Target, a MarR family transcriptional regulator: MGLVPLLAPYLKQARGQMPDELRTAFEAHSLTPRHGAVLPQLLAEQPLAVGELAQRLRLSLSTTSELVGALSRAGLVERREDPANRRRTLVAIPADRLSVVQEFIAARSQPLLRALDSLSPRDRAGFIAGLTAWAREVQAQDGATAARR

Starting nanobody, numbered sequentially along the chain: QVQLQESGGGLVQAGDSLRLSCAASGRTFFIYTMGWFRQAPGKEREFVAGITWRSGNTHYADFVKGRFTISRDNVKNTVYLQMNSLKPEDTAVYYCAAGAIFLGGGYIIILDYWGQGTQVTVSS

Backbone model:
């Protein structure tokens, strides 16, 4: 496939279309693309417990807690105790940050959205099904690896 | 998160027309497609019509040809299904659906949203 090298910078680049507010926060708090990966998970569904975030990111609980802590210090997430279970920490993007996070993710997603728009209904459905099937295989492999530890 | 609210269903006679509406609210800018599905009692939910969010390209199930038209209003974030020449076989609950996708931090997130449904009943 001659196109894989053209996609690699797109998939790796965290800051290419980052709004100034987010870029400044990332720079001021030394945040990395791994920190940035927390935000789309919360945009998809929030609040989430730190354990739920760890599962979705396929990271350890300790690593995920460190990412959340750094994002909280940068003002990009907030933490609170679960009122139903004080041992759980719930994480969410603050209401006043949702728009800028959505802007960031929307800008990052534009080539993908344009590609989907250009496909036939059959090819679009096939693309989504293929991505879903691939993700399921990755999850199965991660489960097997975790069991061997 | 996206909420979908259908309206416009009802009881009509064979040969009549109805126009269904589906208003989308919330974080709608990640939507890449919206459409309509239907489910008659005792049957599986089936695709009726879809529209791409950005370009407005439409697609229809074979049984619909020429009778139904899907359209959108980008200002109102609303999708319509104009149903003409209705038959008793079109009796079903009609569901609005939206597909959303976005990219972030090396992840691709795929979400499906559904409305509560609106009843369409076509009597002989």
């Amino acid at each position: 496939m001659g196109l894989v090298p053209l996609l690699a910078p797109y998939l790796k680049q965290a800051r290419g279309q980052m709004p100034d507010e987010l870029r400044t926060a990332f720079e001021a708090h030394s945040l990395t693309p791994r920190h940035g990966a927390v935000l789309p998970q919360l945009l998809a569904e929030q609040p989430l417990a730190v354990g739920e975030l760890a599962q979705r990111l396929r990271l350890s609980l300790s690593t995920t807690s460190e990412l959340v802590g750094a994002l909280s210090r940068a003002g990009l997430v907030e933490r609170r105790e679960d009122p139903a279970n004080r041992r759980r920490t719930l994480v969410a993007i603050p209401a006043d940050r949702l728009s800028v996070v959505q802007e960031f993710i929307a800008a990052r997603s534009q080539p993908l959205l344009r590609a989907l728009d250009s496909l036939s209904p059959r090819d679009r459905a096939g693309f989504i099904a293929g991505l879903t099937a691939w993700a399921r295989e990755v999850q199965a492999q991660d489960g097997a690896t975790a069991a061997r530890r | 998160q996206v909420q979908l609210q259908e309206s416009g269903g009802g009881l009509v006679q064979a040969g009549d027309s109805l126009r269904l509406s589906c208003a989308a609210s919330g974080r709608t800018f990640f939507i890449y497609t919206m459409g309509w599905f239907r489910q008659a009692p005792g049957k599986e939910r089936e695709f009726v019509a879809g529209i791409t969010w950005r370009s407005g390209n439409t697609h229809y199930a074979d049984f619909v040809k020429g009778r139904f038209t899907i359209s959108r209003d980008n200002v109102k974030n609303t999708v319509y299904l104009q149903m003409n020449s209705l038959k008793p076989e079109d009796t079903a609950v009609y569901y609005c659906a939206a597909g959303a996708i976005f990219l972030g931090g090396g992840y691709i997130i795929i979400l499906d949203y559904w409305g509560q449904g609106t009843q369409v009943t076509v009597s002989s």

All structures and binding effects described here were computed, and none were measured.

## Candidate 1: Leu103Tyr

Leu103Tyr, in CDR3, scored above the starting design and became the reference. Leucine had rested against target Tyr10. Tyrosine instead lay against target Leu11 and Arg108 and hydrogen-bonded to the Leu11 backbone, while its own backbone kept the bond to target Ser109. A larger ring with a polar tip probably suited this mixed surface.

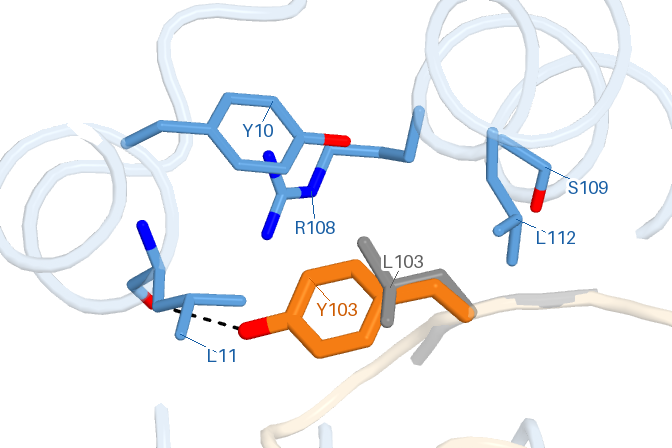
Leu103Tyr, with the old side chain in gray, the new one in orange, and target Tyr10, Leu11, Arg108 and Ser109 in blue. Dashes in these pictures mark polar contacts in a single prediction; the discussion ignores those that don't recur across predictions.

## Candidate 2: Tyr107Asn

The CDR3 edit Tyr107Asn was predicted to impair binding severely and was dropped. Tyrosine had touched target Ala37 and Leu57 and hydrogen-bonded to the Leu57 backbone. The variant could not be placed reliably on the target, suggesting that the loop, as it then stood, depended on that ring.

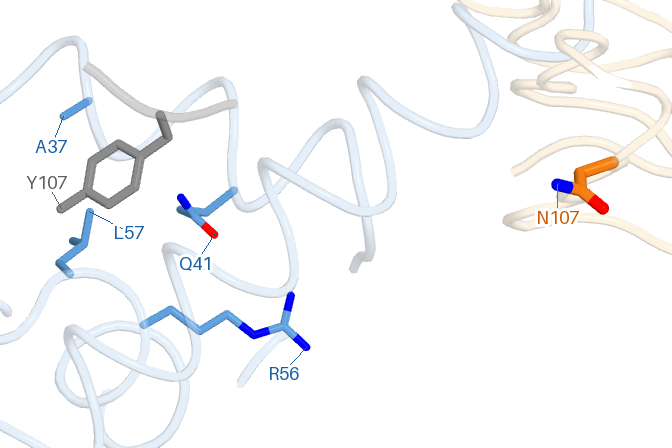
Tyr107Asn overlaid on the reference pose, near target Ala37, Gln41 and Leu57.

## Candidate 3: Phe102Leu and Gly104His

Phe102Leu and Gly104His, both in CDR3, scored far below the reference and were discarded. Phe102 had covered target Pro40, Leu43, Ala44 and Ile105, while Gly104 only grazed Pro40 and Ile105. No dependable complex emerged. Lost aromatic packing or crowding at the glycine site could each have been responsible.

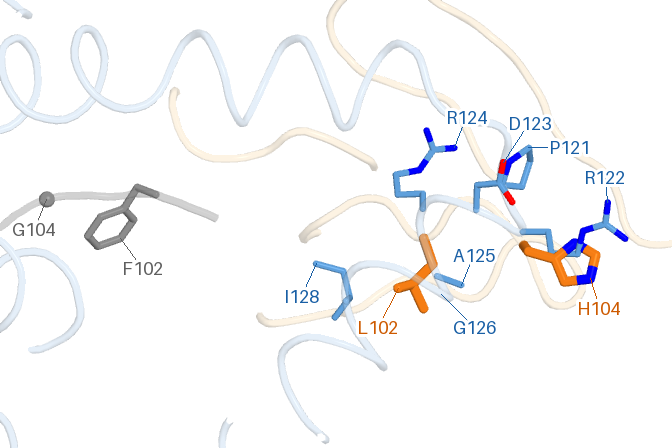
Phe102Leu and Gly104His superimposed on the reference pose, with target Pro121, Arg124 and Ile128.

## Candidate 4: Tyr103Asn

With Tyr103Asn in CDR3, the nanobody was much less likely to bind, by the model, so tyrosine stayed. The variant's placement was uncertain. Asparagine can form hydrogen bonds, but was probably too short and polar to replace the ring against target Leu11 and Arg108.

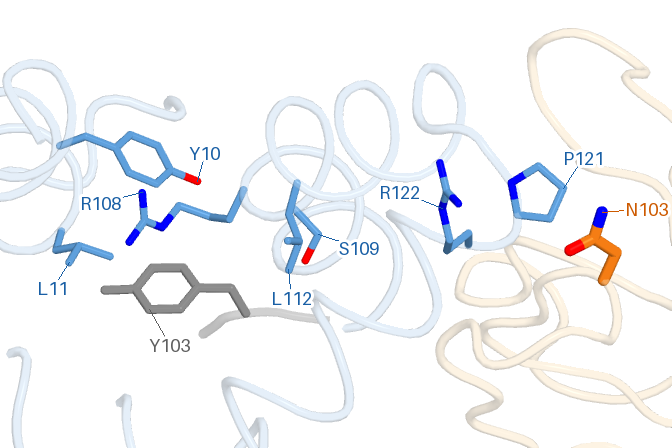
Tyr103Asn overlaid on the reference pose, with target Tyr10, Leu11, Arg108 and Ser109.

## Candidate 5: Ile101Val, Tyr103Leu and Tyr107Phe

The predicted effect of the CDR3 edits Ile101Val, Tyr103Leu and Tyr107Phe was negative, and the reference stood. Val101 preserved isoleucine's contacts with target Leu112 and Leu116. Leu103 traded target Leu11 and Arg108 for Tyr10 and Leu112, and Phe107 retained target Leu57 but left Ala37. Removing the tyrosine hydroxyls went with the loss of hydrogen bonds to the target backbone at Leu11 and Leu57, a plausible cause of the decline.

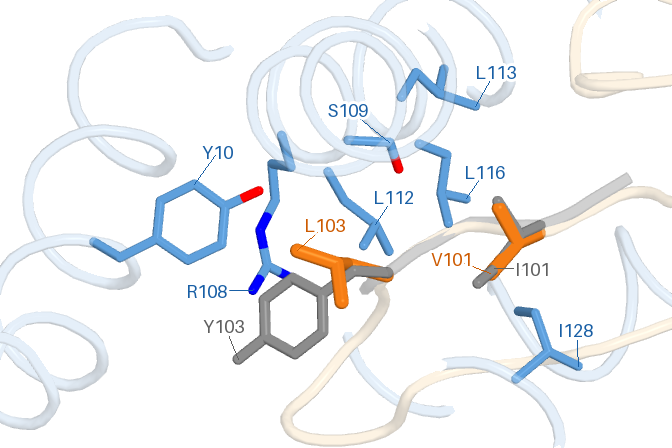
Tyr103Leu and Ile101Val beside target Tyr10, Ser109, Leu112 and Leu116.

## Candidate 6: Gly105Phe and Tyr107Asn

Together, Gly105Phe and Tyr107Asn in CDR3 were predicted to improve binding, and both entered the reference. Glycine had scarcely reached target Ala37 and Pro40, whereas phenylalanine filled a largely hydrophobic pocket of target Met18, Phe26, Pro33, Gly36, Ala37, Phe104 and Ile105. Asn107 gave up target Leu57 and hydrogen-bonded to the Ala37 backbone, and binder Ile101 gained contact with target Leu113.

Tyr107Asn alone had scored very poorly, so Gly105Phe made the difference. The newly buried ring may have anchored the loop well enough to make Tyr107 dispensable.

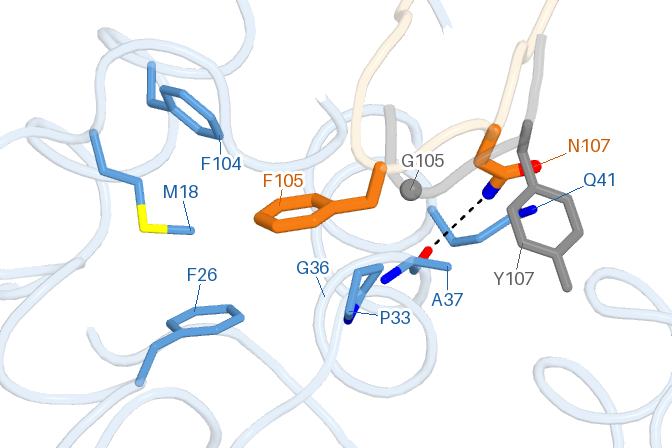
Gly105Phe and Tyr107Asn among target Met18, Phe26, Pro33, Ala37 and Phe104.

## Candidate 7: Ile109Pro and Tyr113Met

Ile109Pro with Tyr113Met, late in CDR3, scored far below the reference, and neither was kept. Ile109 had sat against target Pro40 and Gln41, and Tyr113 had hydrogen-bonded to the backbone of target Ala44. The model found no convincing arrangement for the variant. Proline may have distorted the loop, and methionine lacks tyrosine's hydroxyl.

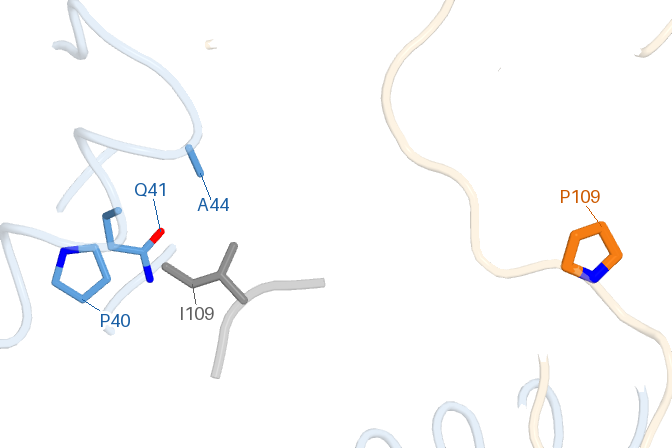
Ile109Pro laid onto the reference pose, near target Pro40, Gln41 and Ala44.

## Candidate 8: Gly104Tyr

Gly104Tyr in CDR3 had a strongly negative predicted effect, and glycine was retained. Where glycine had only brushed the target, tyrosine met target Pro40, Phe104 and Ile105 and hydrogen-bonded to the Ala14 backbone. Other binder residues gained contacts too, but Phe30, Tyr103 and Phe105 lost touch with target Ser109, Arg108 and Ala37, respectively. These exchanges do not explain so large a drop. The loop may have needed glycine's small size or backbone freedom.

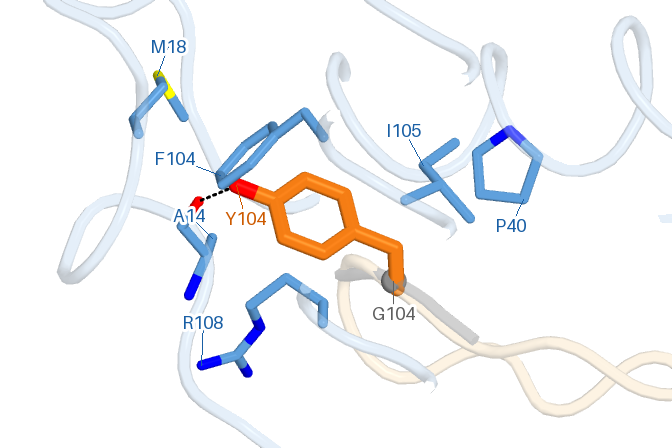
Gly104Tyr with target Ala14, Pro40, Phe104 and Ile105.

## Candidate 9: Leu111Gln

By the model, Leu111Gln in CDR3 made binding far less likely, and it was set aside. Leucine had leaned on target Ala44, and the glutamine variant had no reliable placement. That modest contact hardly accounts for the effect, so leucine may also have supported the loop's fold.

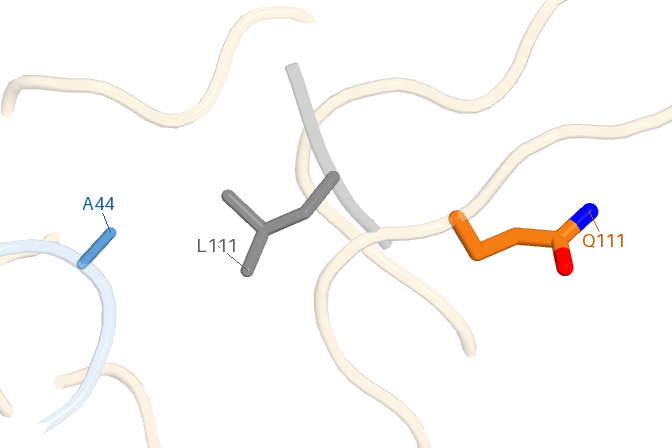
Leu111Gln superimposed on the reference pose, beside target Ala44.

## Candidate 10: Arg27Lys, Phe30Leu and Ile101Ser

Arg27Lys and Phe30Leu in CDR1, with Ile101Ser in CDR3, were predicted to impair binding greatly and were not adopted. Arg27 had hydrogen-bonded to the backbone of target Leu43. Phe30 had covered target Gln102, Ile105, Ala106 and Ser109, and Ile101 had met target Leu112, Leu113 and Leu116. The new contacts could not be established. Reduced hydrophobic packing was a likely cost, although no edit could be singled out.

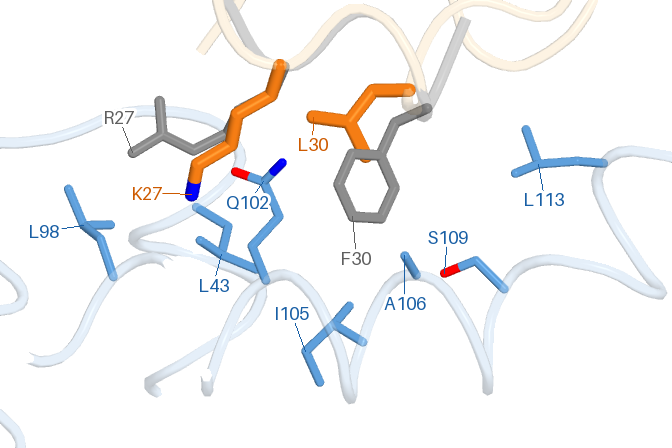
Phe30Leu and Arg27Lys overlaid on the reference pose, with target Leu43, Gln102, Ile105 and Ala106.

## Candidate 11: Thr52Tyr and Ile109Leu

Thr52Tyr in CDR2 and Ile109Leu in CDR3 scored below the reference, which was left unchanged. Threonine had made only glancing contact with target Asp117 and Arg124. Tyrosine pressed against both, reached Leu119 and Pro121, and hydrogen-bonded to the target backbone at Leu119 and Ser120. However, binder Leu109 kept target Gln41 without Pro40, and binder Phe105 and Asn107 lost their respective packing and hydrogen bond with target Ala37. The disturbance in CDR3 may have outweighed the gains in CDR2.

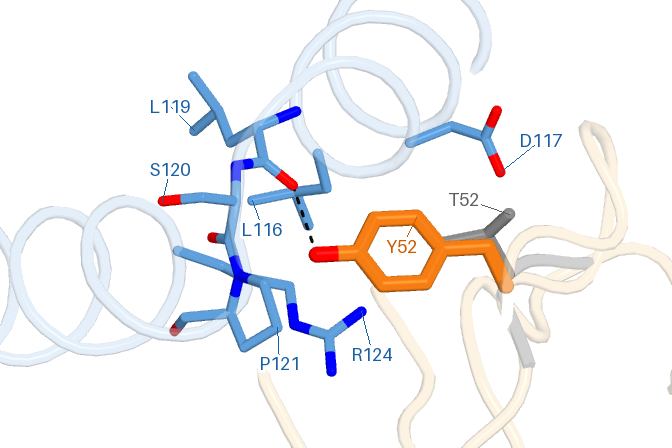
Thr52Tyr beside target Asp117, Leu119, Ser120, Pro121 and Arg124.

## Candidate 12: Ser55Pro, Ile101Asp and Tyr103Gln

Combining Ser55Pro in CDR2 with Ile101Asp and Tyr103Gln in CDR3 had a large negative predicted effect, and none was carried forward. No trustworthy complex was obtained, but each edit had a plausible cost. Proline lacks the hydroxyl and backbone NH available to serine for bonding to target Asp117. Aspartate would put a charge against target Leu112, Leu113 and Leu116. Glutamine removed the ring that had lain along target Tyr10, Leu11 and Arg108.

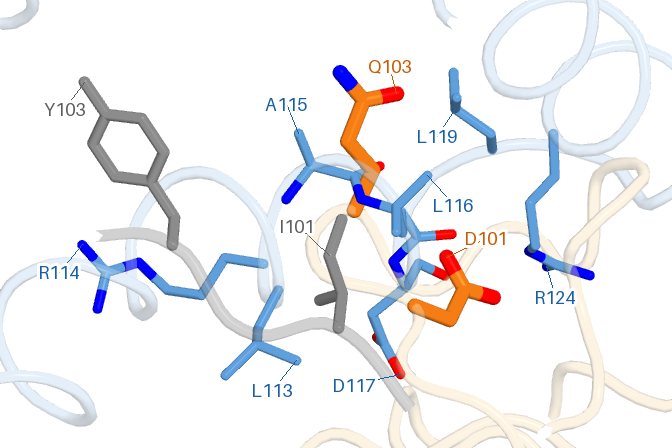
Tyr103Gln and Ile101Asp laid onto the reference pose, with target Leu113, Leu116, Asp117 and Arg124.

## Candidate 13: Thr33Arg, Ser55Thr and His59Glu

Thr33Arg in CDR1, with Ser55Thr and His59Glu in CDR2, left the nanobody less likely to bind, by the model, and the set was dropped. Glu59 kept histidine's contact with target Pro121 and added a salt bridge to target Arg124. Binder Arg54 also paired with target Asp117. However, Arg33 brought a like charge close to Arg124, which threonine had only skimmed, and Thr55 touched Asp117 without serine's hydrogen bonds. Repulsion and lost bonds probably cost more than the salt bridges returned.

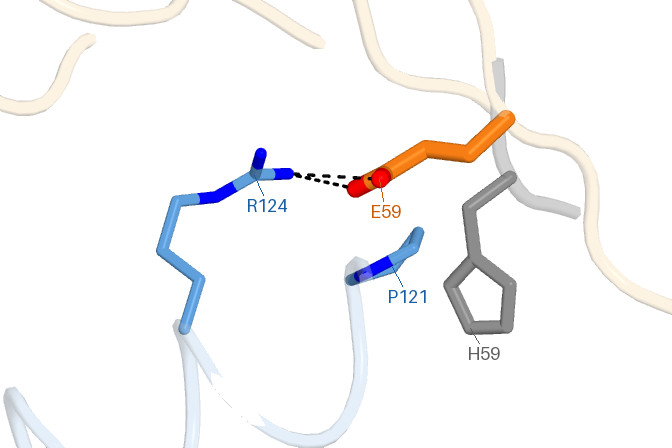
His59Glu with target Pro121 and Arg124.

## Candidate 14: Thr52Asn and His59Phe

The CDR2 pair Thr52Asn and His59Phe scored about level with the reference and did not replace it. Unlike threonine, Asn52 hydrogen-bonded to target Arg124 and to the backbone of Asp117 and Leu119. Phe59 added target Ser120 to the existing Pro121 contact. Binder Thr33 engaged Arg124, while binder Arg54 lost target Leu113. The contacts do not show why this richer network brought no clear benefit.

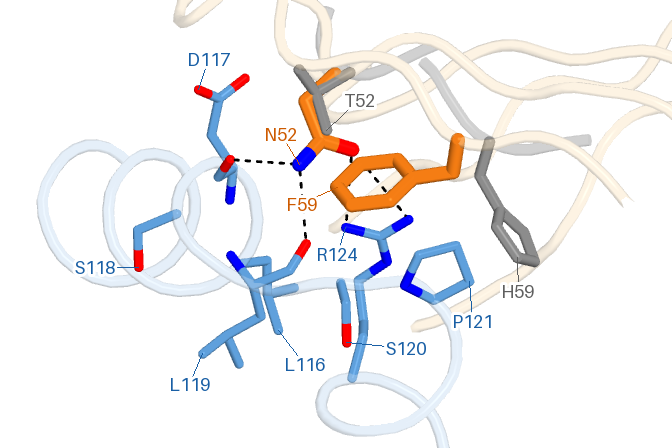
Thr52Asn and His59Phe near target Asp117, Leu119, Ser120, Pro121 and Arg124.

## Candidate 15: Thr52Asn, Ile101Val and Ile109Val

Thr52Asn in CDR2, with Ile101Val and Ile109Val in CDR3, was predicted to improve binding, and this design became the reference. Asn52 again replaced threonine's marginal contact with hydrogen bonds to target Asp117, Leu119 and Arg124. The valines preserved the isoleucines' contacts: Val101 with target Leu112, Leu113 and Leu116, and Val109 with target Pro40 and Gln41. Binder Arg27 also gained a hydrogen bond to target Gln102. Slimmer side chains may have let the polar network settle better, but no edit was tested alone.

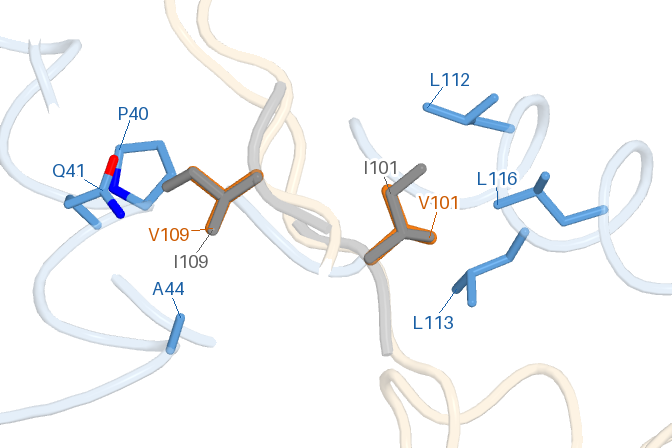
Ile101Val and Ile109Val with target Pro40, Gln41, Leu112, Leu113 and Leu116.

## Final design

Candidate 15 was the best overall, scoring far above the start with a confidently predicted interface. It carried Thr52Asn, Ile101Val, Leu103Tyr, Gly105Phe, Tyr107Asn and Ile109Val.

Final sequence: QVQLQESGGGLVQAGDSLRLSCAASGRTFFIYTMGWFRQAPGKEREFVAGINWRSGNTHYADFVKGRFTISRDNVKNTVYLQMNSLKPEDTAVYYCAAGAVFYGFGNIVILDYWGQGTQVTVSS

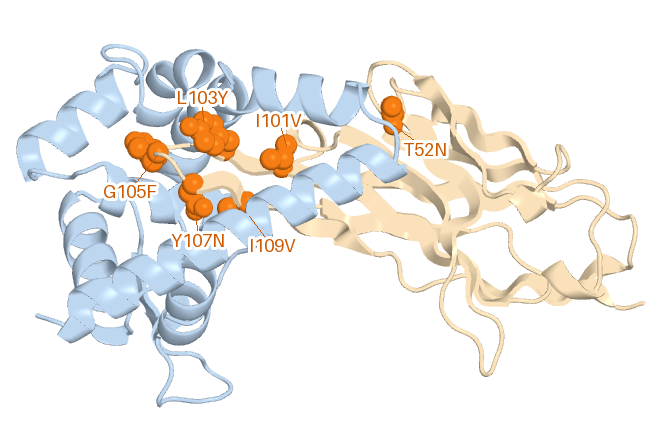
The whole final complex, with the target in pale blue, the binder in pale orange, and side chains that differ from the start as orange spheres.

## What the target wants from a binder

The predictions favored a largely hydrophobic CDR3 against the target's helices. Binder Phe105 filled the pocket around target Met18 and Phe26, Tyr103 lay by target Leu11 and Arg108, and Phe102 covered target Pro40, Leu43 and Ala44. Valine or isoleucine suited binder positions 101 and 109, with glycine at 104 and leucine at 111. In CDR1, Phe29, Phe30 and Tyr32 extended the aromatic surface.

Around this core, the favored design used hydrogen bonds: binder Asn52 and Ser55 with target Asp117, Asn52 with target Arg124, and binder Arg27, Asn107 and Tyr113 with target Gln102, Ala37 and Ala44, respectively.

The predictions disfavored bulk at binder position 104, asparagine at 103, glutamine at 111, and asparagine at 107 without Phe105. Polar residues at 101, prolines at 55 or 109, and a positive charge beside target Arg124 also appeared unfavorable, though only in combined edits. Added contacts did not reliably improve predicted binding, particularly when existing CDR3 contacts were lost.